The target is a DUF1415 domain-containing protein from sulfur-oxidizing symbionts.

Target sequence: MTATEKQVVASIERWIREVVVALNLCPFAEPVVSAGRIFYAVSDAVDEEGIYMDLLQALDRFQQQDETSAATGFLILSEGLADYGRYNDFLELVDRLLEESGLKGVVQIAGFHPRYLFEECDESDPSNYTNRSPYPMFHLIREDDLESAVASYPDPASIPERNIKLLREMGLEEVKWRLERCCQV

Starting binder sequence: MKTPTLKELLAKGLENITKEDLKAVYKAFRAENKKIRAKRIASGYKGKYYTRYFYSKKTGKYYKQIAYIV

This is the structural model for those sequences.
């Protein structure tokens, strides 16, 4: 990895520790994070076709690794899809990518973006910060692992409900400040 | 000539796919997604952006996509 790519990854690693784990936004995260079993790839493509290629390549690399070295993975966009509308459009096309590459049912892709906006929220809603990250990125999730985690958890629907309540109680200024610190690596 | 499908491009091997090949495929995917969105709007959907969900085969339920680091 280049020095710039290392800085981008360091920002995401800080976000995972100081937002996701620290606020317990994902109760499954700490063992994976502490063991360092996370695959990272960085795309510096500025156009959507280049990002699509980099995503195909990241998926190929991720699938070549076993769970003991790469339980989960991220493709982080250092340059492209800064506009959330374009990012959200792109994210909808990912299902076609998974289907046509034979990965449907094998890998799921979740979205994160600095300006992530849930359909039911306005821009100022702190609960958007469950999915706001220092850079636009794609989370590569092994479907069997996610299924096992969710099936073994007593009430998986309560996770997003708890997160929404917590973030709203913290307030926009506090959650915004926590995210901004992650860009200072 | 016809726009290749992504499946046809992948059959050549990932290292043999060019950016120009993907430009045509990606443009076709966007055109199709525009039709899908128009259909959502016609069915009464009013949200600006869709919230993505995870479907679990084991539970038969949908779950909001959050940071599931597993």
């Amino acid at each position: 990895m280049t020095a710039t790519e290392k800085q981008v990854v360091a920002s995401i690693e800080r976000w995972i520790r100081e937002v996701v784990v620290a606020l317990n936004l994902c109760p499954f995260a700490e063992p994976v994070v502490s063991a360092g079993r996370i695959f990272y790839a960085v795309s510096d493509a500025v156009d959507e076709e280049g990002i699509y290629m980099d995503l195909l390549q990241a998926l190929d690399r991720f699938q070549q690794q076993d769970e003991t070295s790469a339980a989960t993975g991220f493709l982080i966009l250092s340059e492209g899809l800064a506009d959330y509308g374009r990012y959200n459009d792109f994210l909808e096309l990912v299902d076609r990518l998974l289907e046509e590459s034979g990965l449907k049912g094998v890998v799921q892709i979740a979205g994160f973006h600095p300006r992530y906006l849930f359909e039911e929220c306005d821009e100022s809603d702190p609960s958007n910060y469950t999915n706001r990250s220092p850079y636009p990125m794609f989370h590569l999730i092994r479907e069997d692992d996610l299924e096992s985690a969710v099936a073994s958890y007593p009430d998986p629907a309560s996770i997003p409900e708890r997160n929404i309540k917590l973030l709203r109680e913290m307030g926009l200024e506090e959650v915004k400040w926590r995210l901004e610190r992650c860009c200072q690596v | 000539m016809k726009t290749p499908t992504l499946k046809e491009l992948l059959a050549k091997g990932l290292e043999n796919i060019t950016k120009e090949d993907l430009k045509a495929v990606y443009k076709a995917f966007r055109a199709e997604n525009k039709k899908i969105r128009a259909k959502r709007i016609a069915s009464g959907y009013k949200g600006k952006y869709y919230t993505r969900y995870f479907y679990s085969k084991k539970t038969g339920k949908y779950y909001k996509q959050i940071a599931y680091i597993v």

Nothing here is measured experimentally; all structures and binding effects are computational predictions.

The first design is E32P+Y63F. In the binder, E32 on helix 2 forms a salt bridge with target R96, and Y63 on strand 2 rests against target V150, P156 and A157. Carrying both changes, the binder probably binds far more weakly than the parent sequence. It has no reliable placement on the target. Proline removes the charge and may distort the helix, though the lost tyrosine hydroxyl could also matter.

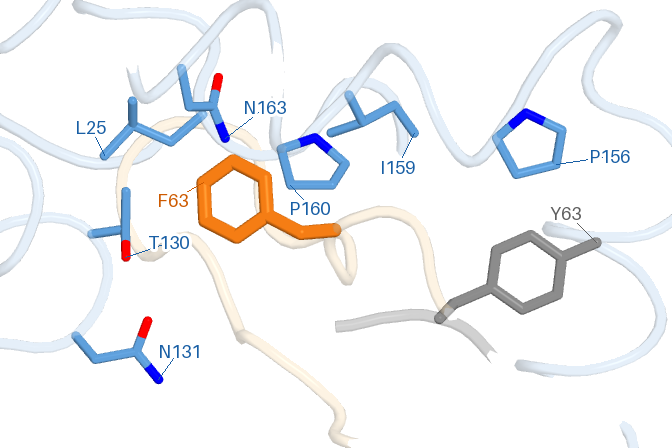
Y63F overlaid on the parent's pose near target P156, I159 and P160, with the old side chain gray, the new one orange and target residues blue. In every panel, a dashed line is a polar contact in that particular model; the text counts only contacts that most of the models share.

Next comes K7A+Y50F. Binder K7, on helix 1, hydrogen-bonds to target E100 through its backbone, while the loop residue Y50 grazes target N88 and E92. The model suggests that the pair leaves affinity about where it was, so the parent stays. A7 keeps the backbone bond, which needs no lysine, and F50 lies against E92 with its backbone bonded to N88.

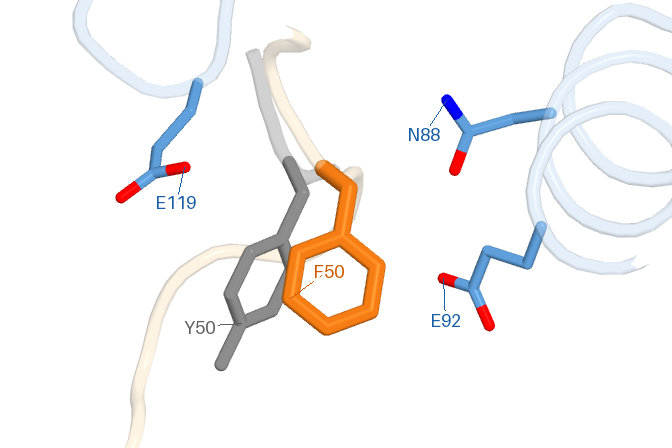
Y50F beside target N88, E92 and E119.

K19E+R40Q+V70T alters two helix 2 salt bridges, from K19 to target D47 and R40 to target E92, and the terminal valine, which touches target F28, D145 and L146. The predicted verdict is greatly reduced binding. E19 and Q40 find no lasting partners, and T70 keeps only F28. Giving up positive charge beside acidic residues is a plausible cause, although the more polar terminus may contribute.

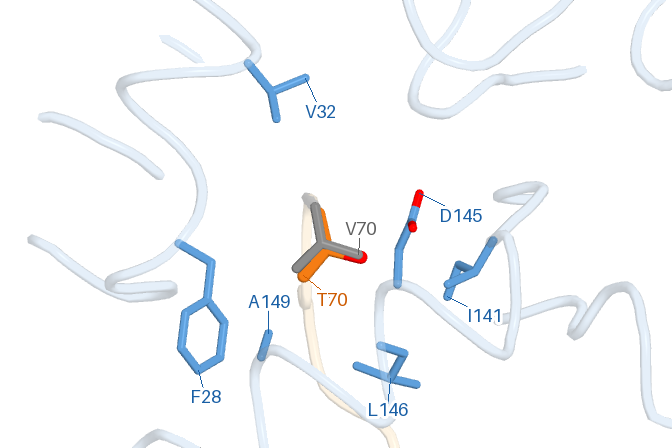
V70T among target F28, D145 and L146.

In Y26E+R40N+R52L, the R40 bridge is again involved. Binder Y26, on helix 2, hydrogen-bonds to target E48 and nestles among E49, Y52, F90 and L93. Loop residue R52 pairs with target D95 and bonds to the backbone of L91 and I109. With these changes, the binder is probably far weaker than its parent. No dependable complex emerges. Glutamate seems ill suited to a greasy site edged with acids, and leucine cannot make arginine's polar bonds, but the effects are inseparable.

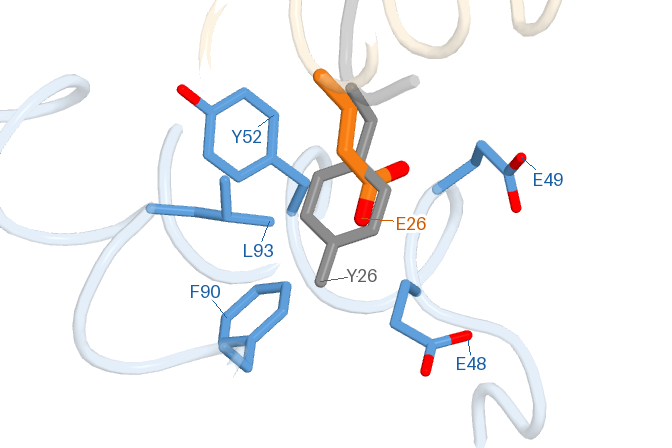
Y26E with target E48, E49, Y52, F90 and L93.

L10Y+K23Y+F54I replaces L10 on helix 1, next to target S101; K23 on helix 2, against target E49; and F54 on strand 1, against target Q108, L146, E147 and V150. The model puts affinity much lower than before. It cannot place this binder with confidence, so contacts offer no explanation. The tyrosines might crowd the interface, or isoleucine might cover the ring's site poorly.

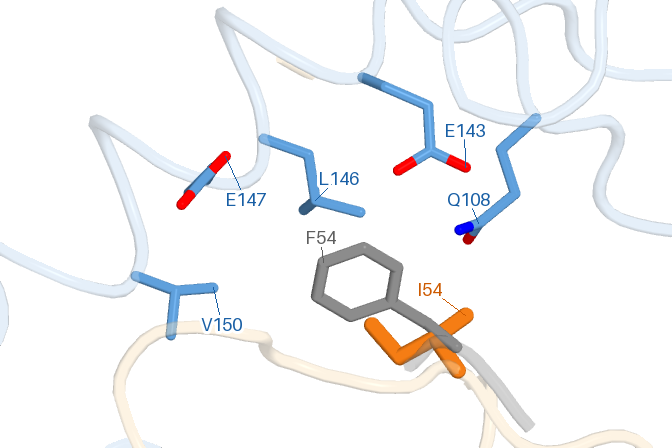
F54I near target Q108, L146, E147 and V150.

In F29L+Y49W, the outgoing F29 on helix 2 leans on target Y52 and R96, and loop residue Y49 on target Y84, N88 and L117. The computed verdict is improved binding, and this becomes the parent sequence. L29 meets Y52 and L93, while W49 adds G85 and a backbone hydrogen bond to target E119. Binder L6 and L10 also gain contacts, so leucine may let the helices settle better, though either change could be responsible.

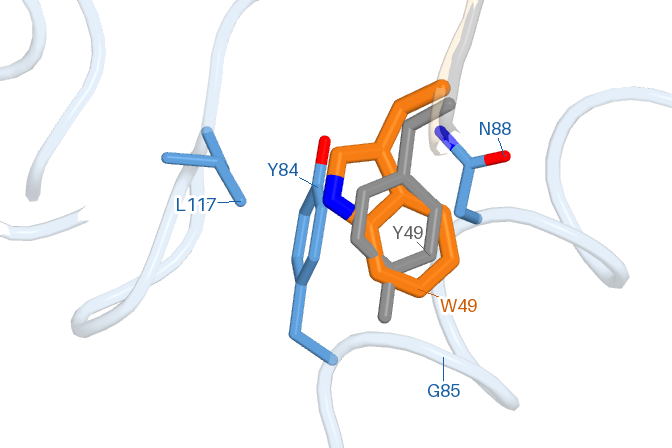
Y49W against target Y84, G85, N88 and L117.

L6W+F54M follows. Binder L6, on helix 1, touches target R96 and E100, and F54 now touches target Q108, L146 and V150. Carrying this pair, the binder is probably much weaker than the parent. W6 exchanges R96 for Y52 and L56, and M54 loses V150. Both replacements of F54 accompany large predicted losses, hinting that its ring matters, but neither is tested alone.

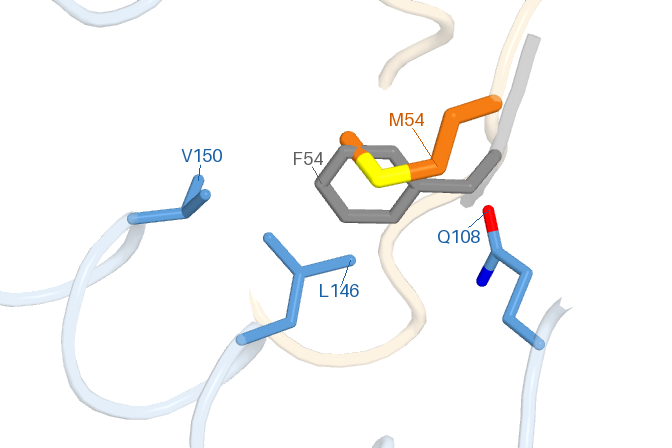
F54M with target Q108, L146 and V150.

R37M+A67K replaces a helix 2 arginine bridging target D89 and E92, and an alanine in the binder's tail that sits against target V20 and F112. The model suggests that affinity ends up lower. The binder shifts, M37 only brushes E92, and K67 holds no persistent contact. Methionine cannot pair with the acids, and a long, charged lysine probably fits the hydrophobic site badly.

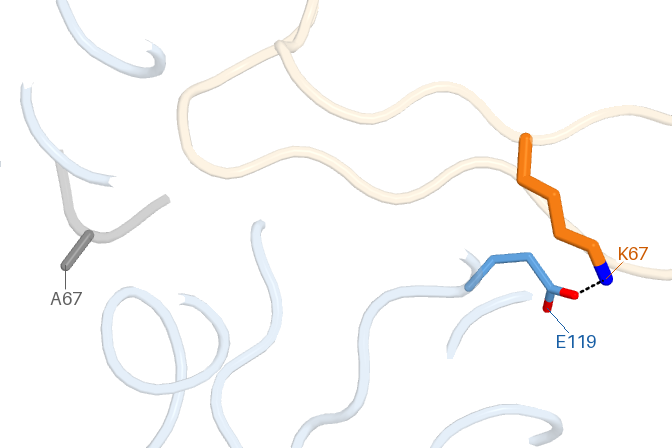
A67K near target E119, with the old binder overlaid on the new pose.

In N33A+I69V, the original N33 on helix 2 touches target E92 and L93 and hydrogen-bonds to E92, while I69 in the tail reaches target I16, A29 and V32. The prediction is reduced binding. A33 keeps both neighbors without the hydrogen bond, and V69 retains only A29. Valine may be too short to fill this hydrophobic patch.

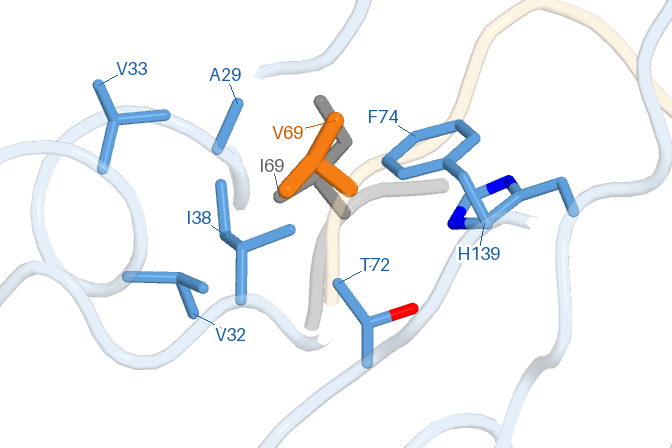
I69V near target A29, V32 and V33.

W49Y+A67P+Y68F restores tyrosine where W49 contacts target Y84, G85, N88, L117 and E119. It also changes the tail, where A67 meets target V20 and F112, and Y68 meets target F28 and L146. This binder is probably stronger than the parent, and takes its place. Y49 gives up G85 and the E119 bond, but P67 adds L25, and F68 adds V150 and a backbone hydrogen bond to H139. A stiffer, more hydrophobic tail plausibly explains the gain, and tryptophan at 49 appears dispensable.

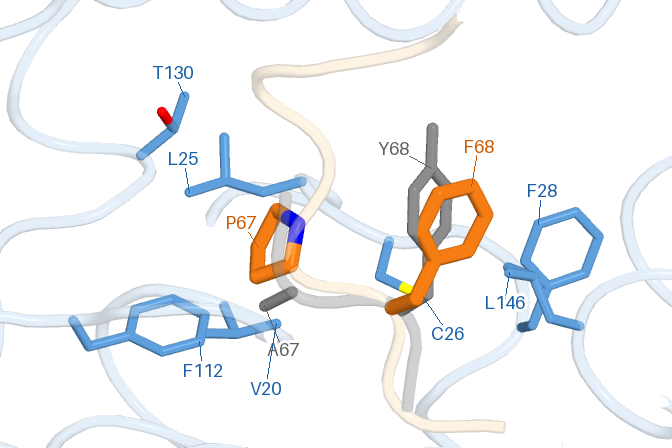
Y68F and A67P among target V20, L25, F28, F112 and L146.

A28R+G47A changes A28 on helix 2, which has no regular target partner, and loop residue G47, which skims target E119. The model suggests that affinity falls below the parent's. R28 pairs with target E100 but lies near the like-charged R96, and A47 touches E119. Helix 1 also rearranges its contacts. Repulsion might offset the new bridge, but the cause is unclear.

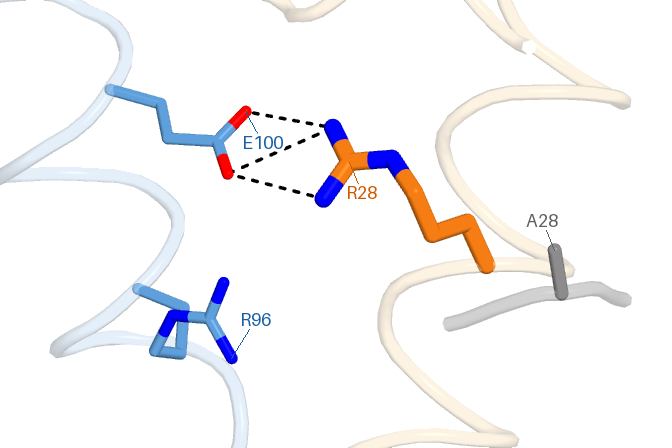
A28R beside target R96 and E100.

K23R+G47A combines the same loop change, by target E119, with replacement of the lysine resting on target E49. The computed verdict is essentially unchanged binding, and the parent is kept. R23 still lies against E49, and A47 again meets E119. Either long, basic side chain seems to suit position 23, and G47A looks tolerable here.

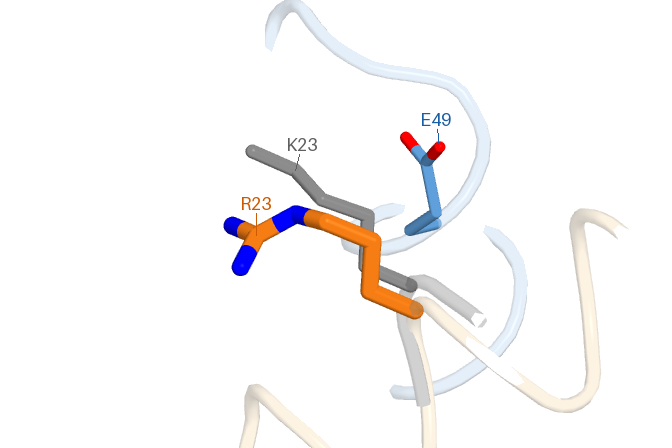
K23R next to target E49.

In I17V+N33A+P67S, the starting points are I17, between the binder's helices and against target M53; N33, against target E92 and L93; and P67, against target V20, L25 and F112. The resulting binder is probably weaker than the parent. V17 loses M53, while A33 keeps its neighbors. S67 bonds to the backbone of target T130 but loses L25. The new hydrogen bond may not repay the lost hydrophobic contact.

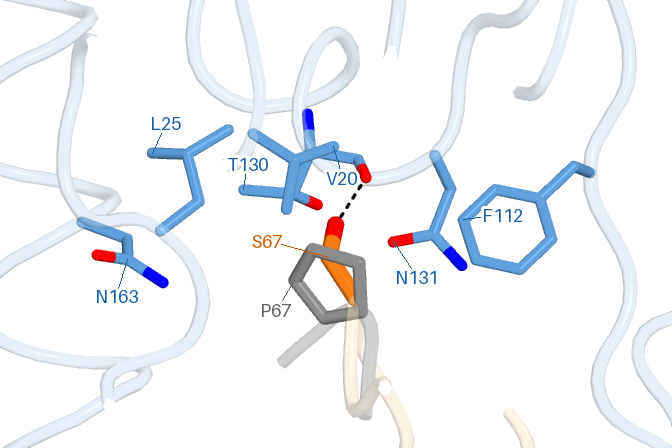
P67S near target V20, L25, F112 and T130.

K23R+A28R+N33A revisits helix 2, where K23 touches target E49, A28 is free, and N33 touches target E92 and L93. The model leaves affinity roughly where it was, and the parent stands. R23 and R28 form salt bridges with target E49 and E100, and A33 preserves its contacts. Barring compensation, this points to I69V, and to I17V or P67S, in the earlier N33A designs. Helix 1 rearranges much as with A28R+G47A, so that movement alone cannot explain the loss predicted there.

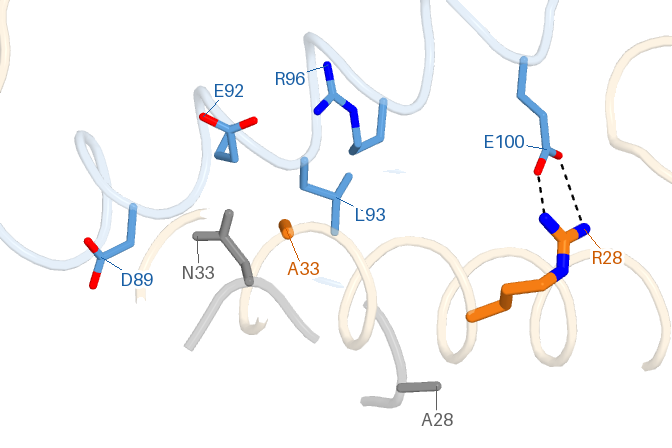
N33A and A28R with target E92, L93, R96 and E100.

Next is L10K+Y50F+P67A. Binder L10 now contacts target L56 and E100, Y50 lies along target L91 and E92 and hydrogen-bonds to D95, and P67 sits against target V20, L25 and F112. The modelled verdict is reduced binding. K10 moves to S101, F50 loses L91 and D95, and A67 trades V20 and F112 for T130 and N131. Each could contribute, including Y50F, since the hydroxyl has a partner it lacked in the starting design.

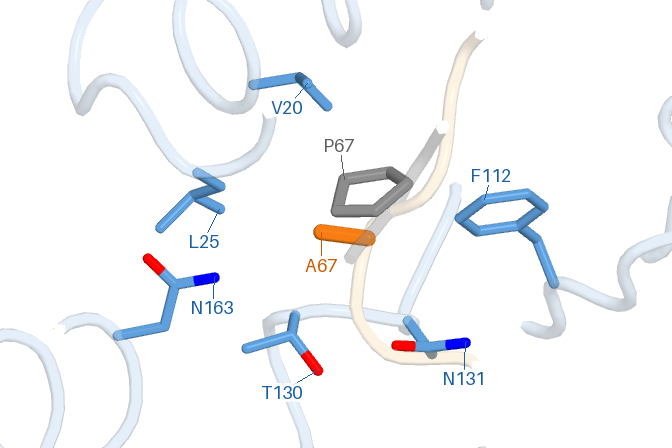
P67A near target V20, L25, F112, T130 and N131.

L6V+R30Y+N33H replaces L6, against target R96 and E100; R30 on helix 2, bridging target E48 and D89 despite nearby R86; and N33, against target E92 and L93. Carrying these changes, the binder is probably weaker than the parent. V6 keeps only E100, Y30 hydrogen-bonds to R86, and H33 gains D89 and a hydrogen bond to E92. These additions may not make up for the lost salt bridges and shorter side chain at 6.

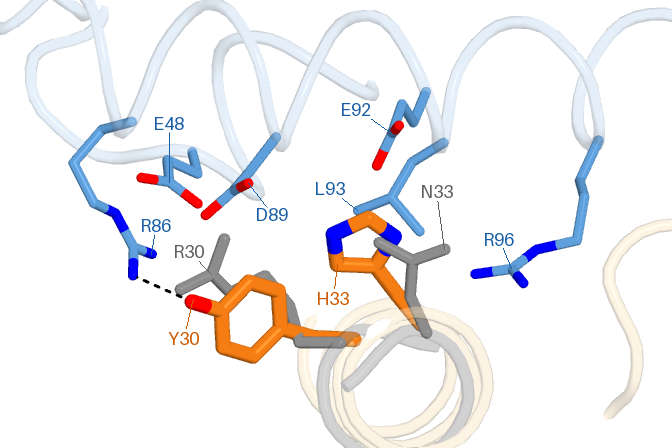
R30Y and N33H among target E48, R86, D89, E92 and L93.

The best predicted binder is therefore the W49Y+A67P+Y68F design, which differs from the start by F29L+A67P+Y68F.

Final binder sequence: MKTPTLKELLAKGLENITKEDLKAVYKALRAENKKIRAKRIASGYKGKYYTRYFYSKKTGKYYKQIPFIV

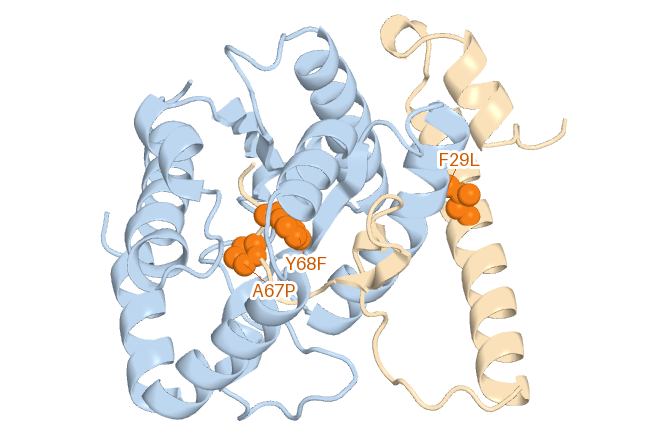
The final complex, with the target pale blue, the binder pale orange and side chains that differ from the start as orange spheres.

The predictions favor hydrophobic contact supported by well-placed positive charge, though every change is tested in company. In the binder's tail, they favor proline at 67 against target V20, L25 and F112, phenylalanine at 68 against F28 and L146, and isoleucine at 69 reaching I16 and V32. Binder Y26 and F54 appear best left aromatic, with tyrosine sufficient at 49, leucines at 6, 10 and 29, and isoleucine at 17. Arginines at binder positions 30, 37, 40 and 52 complement target E48, D89, E92 and D95, whereas positions 7, 23 and 33 seem more forgiving. The predictions argue against removing those arginines, shortening hydrophobic side chains at 17 or 69, putting charge into greasy sites, or placing proline within helix 2.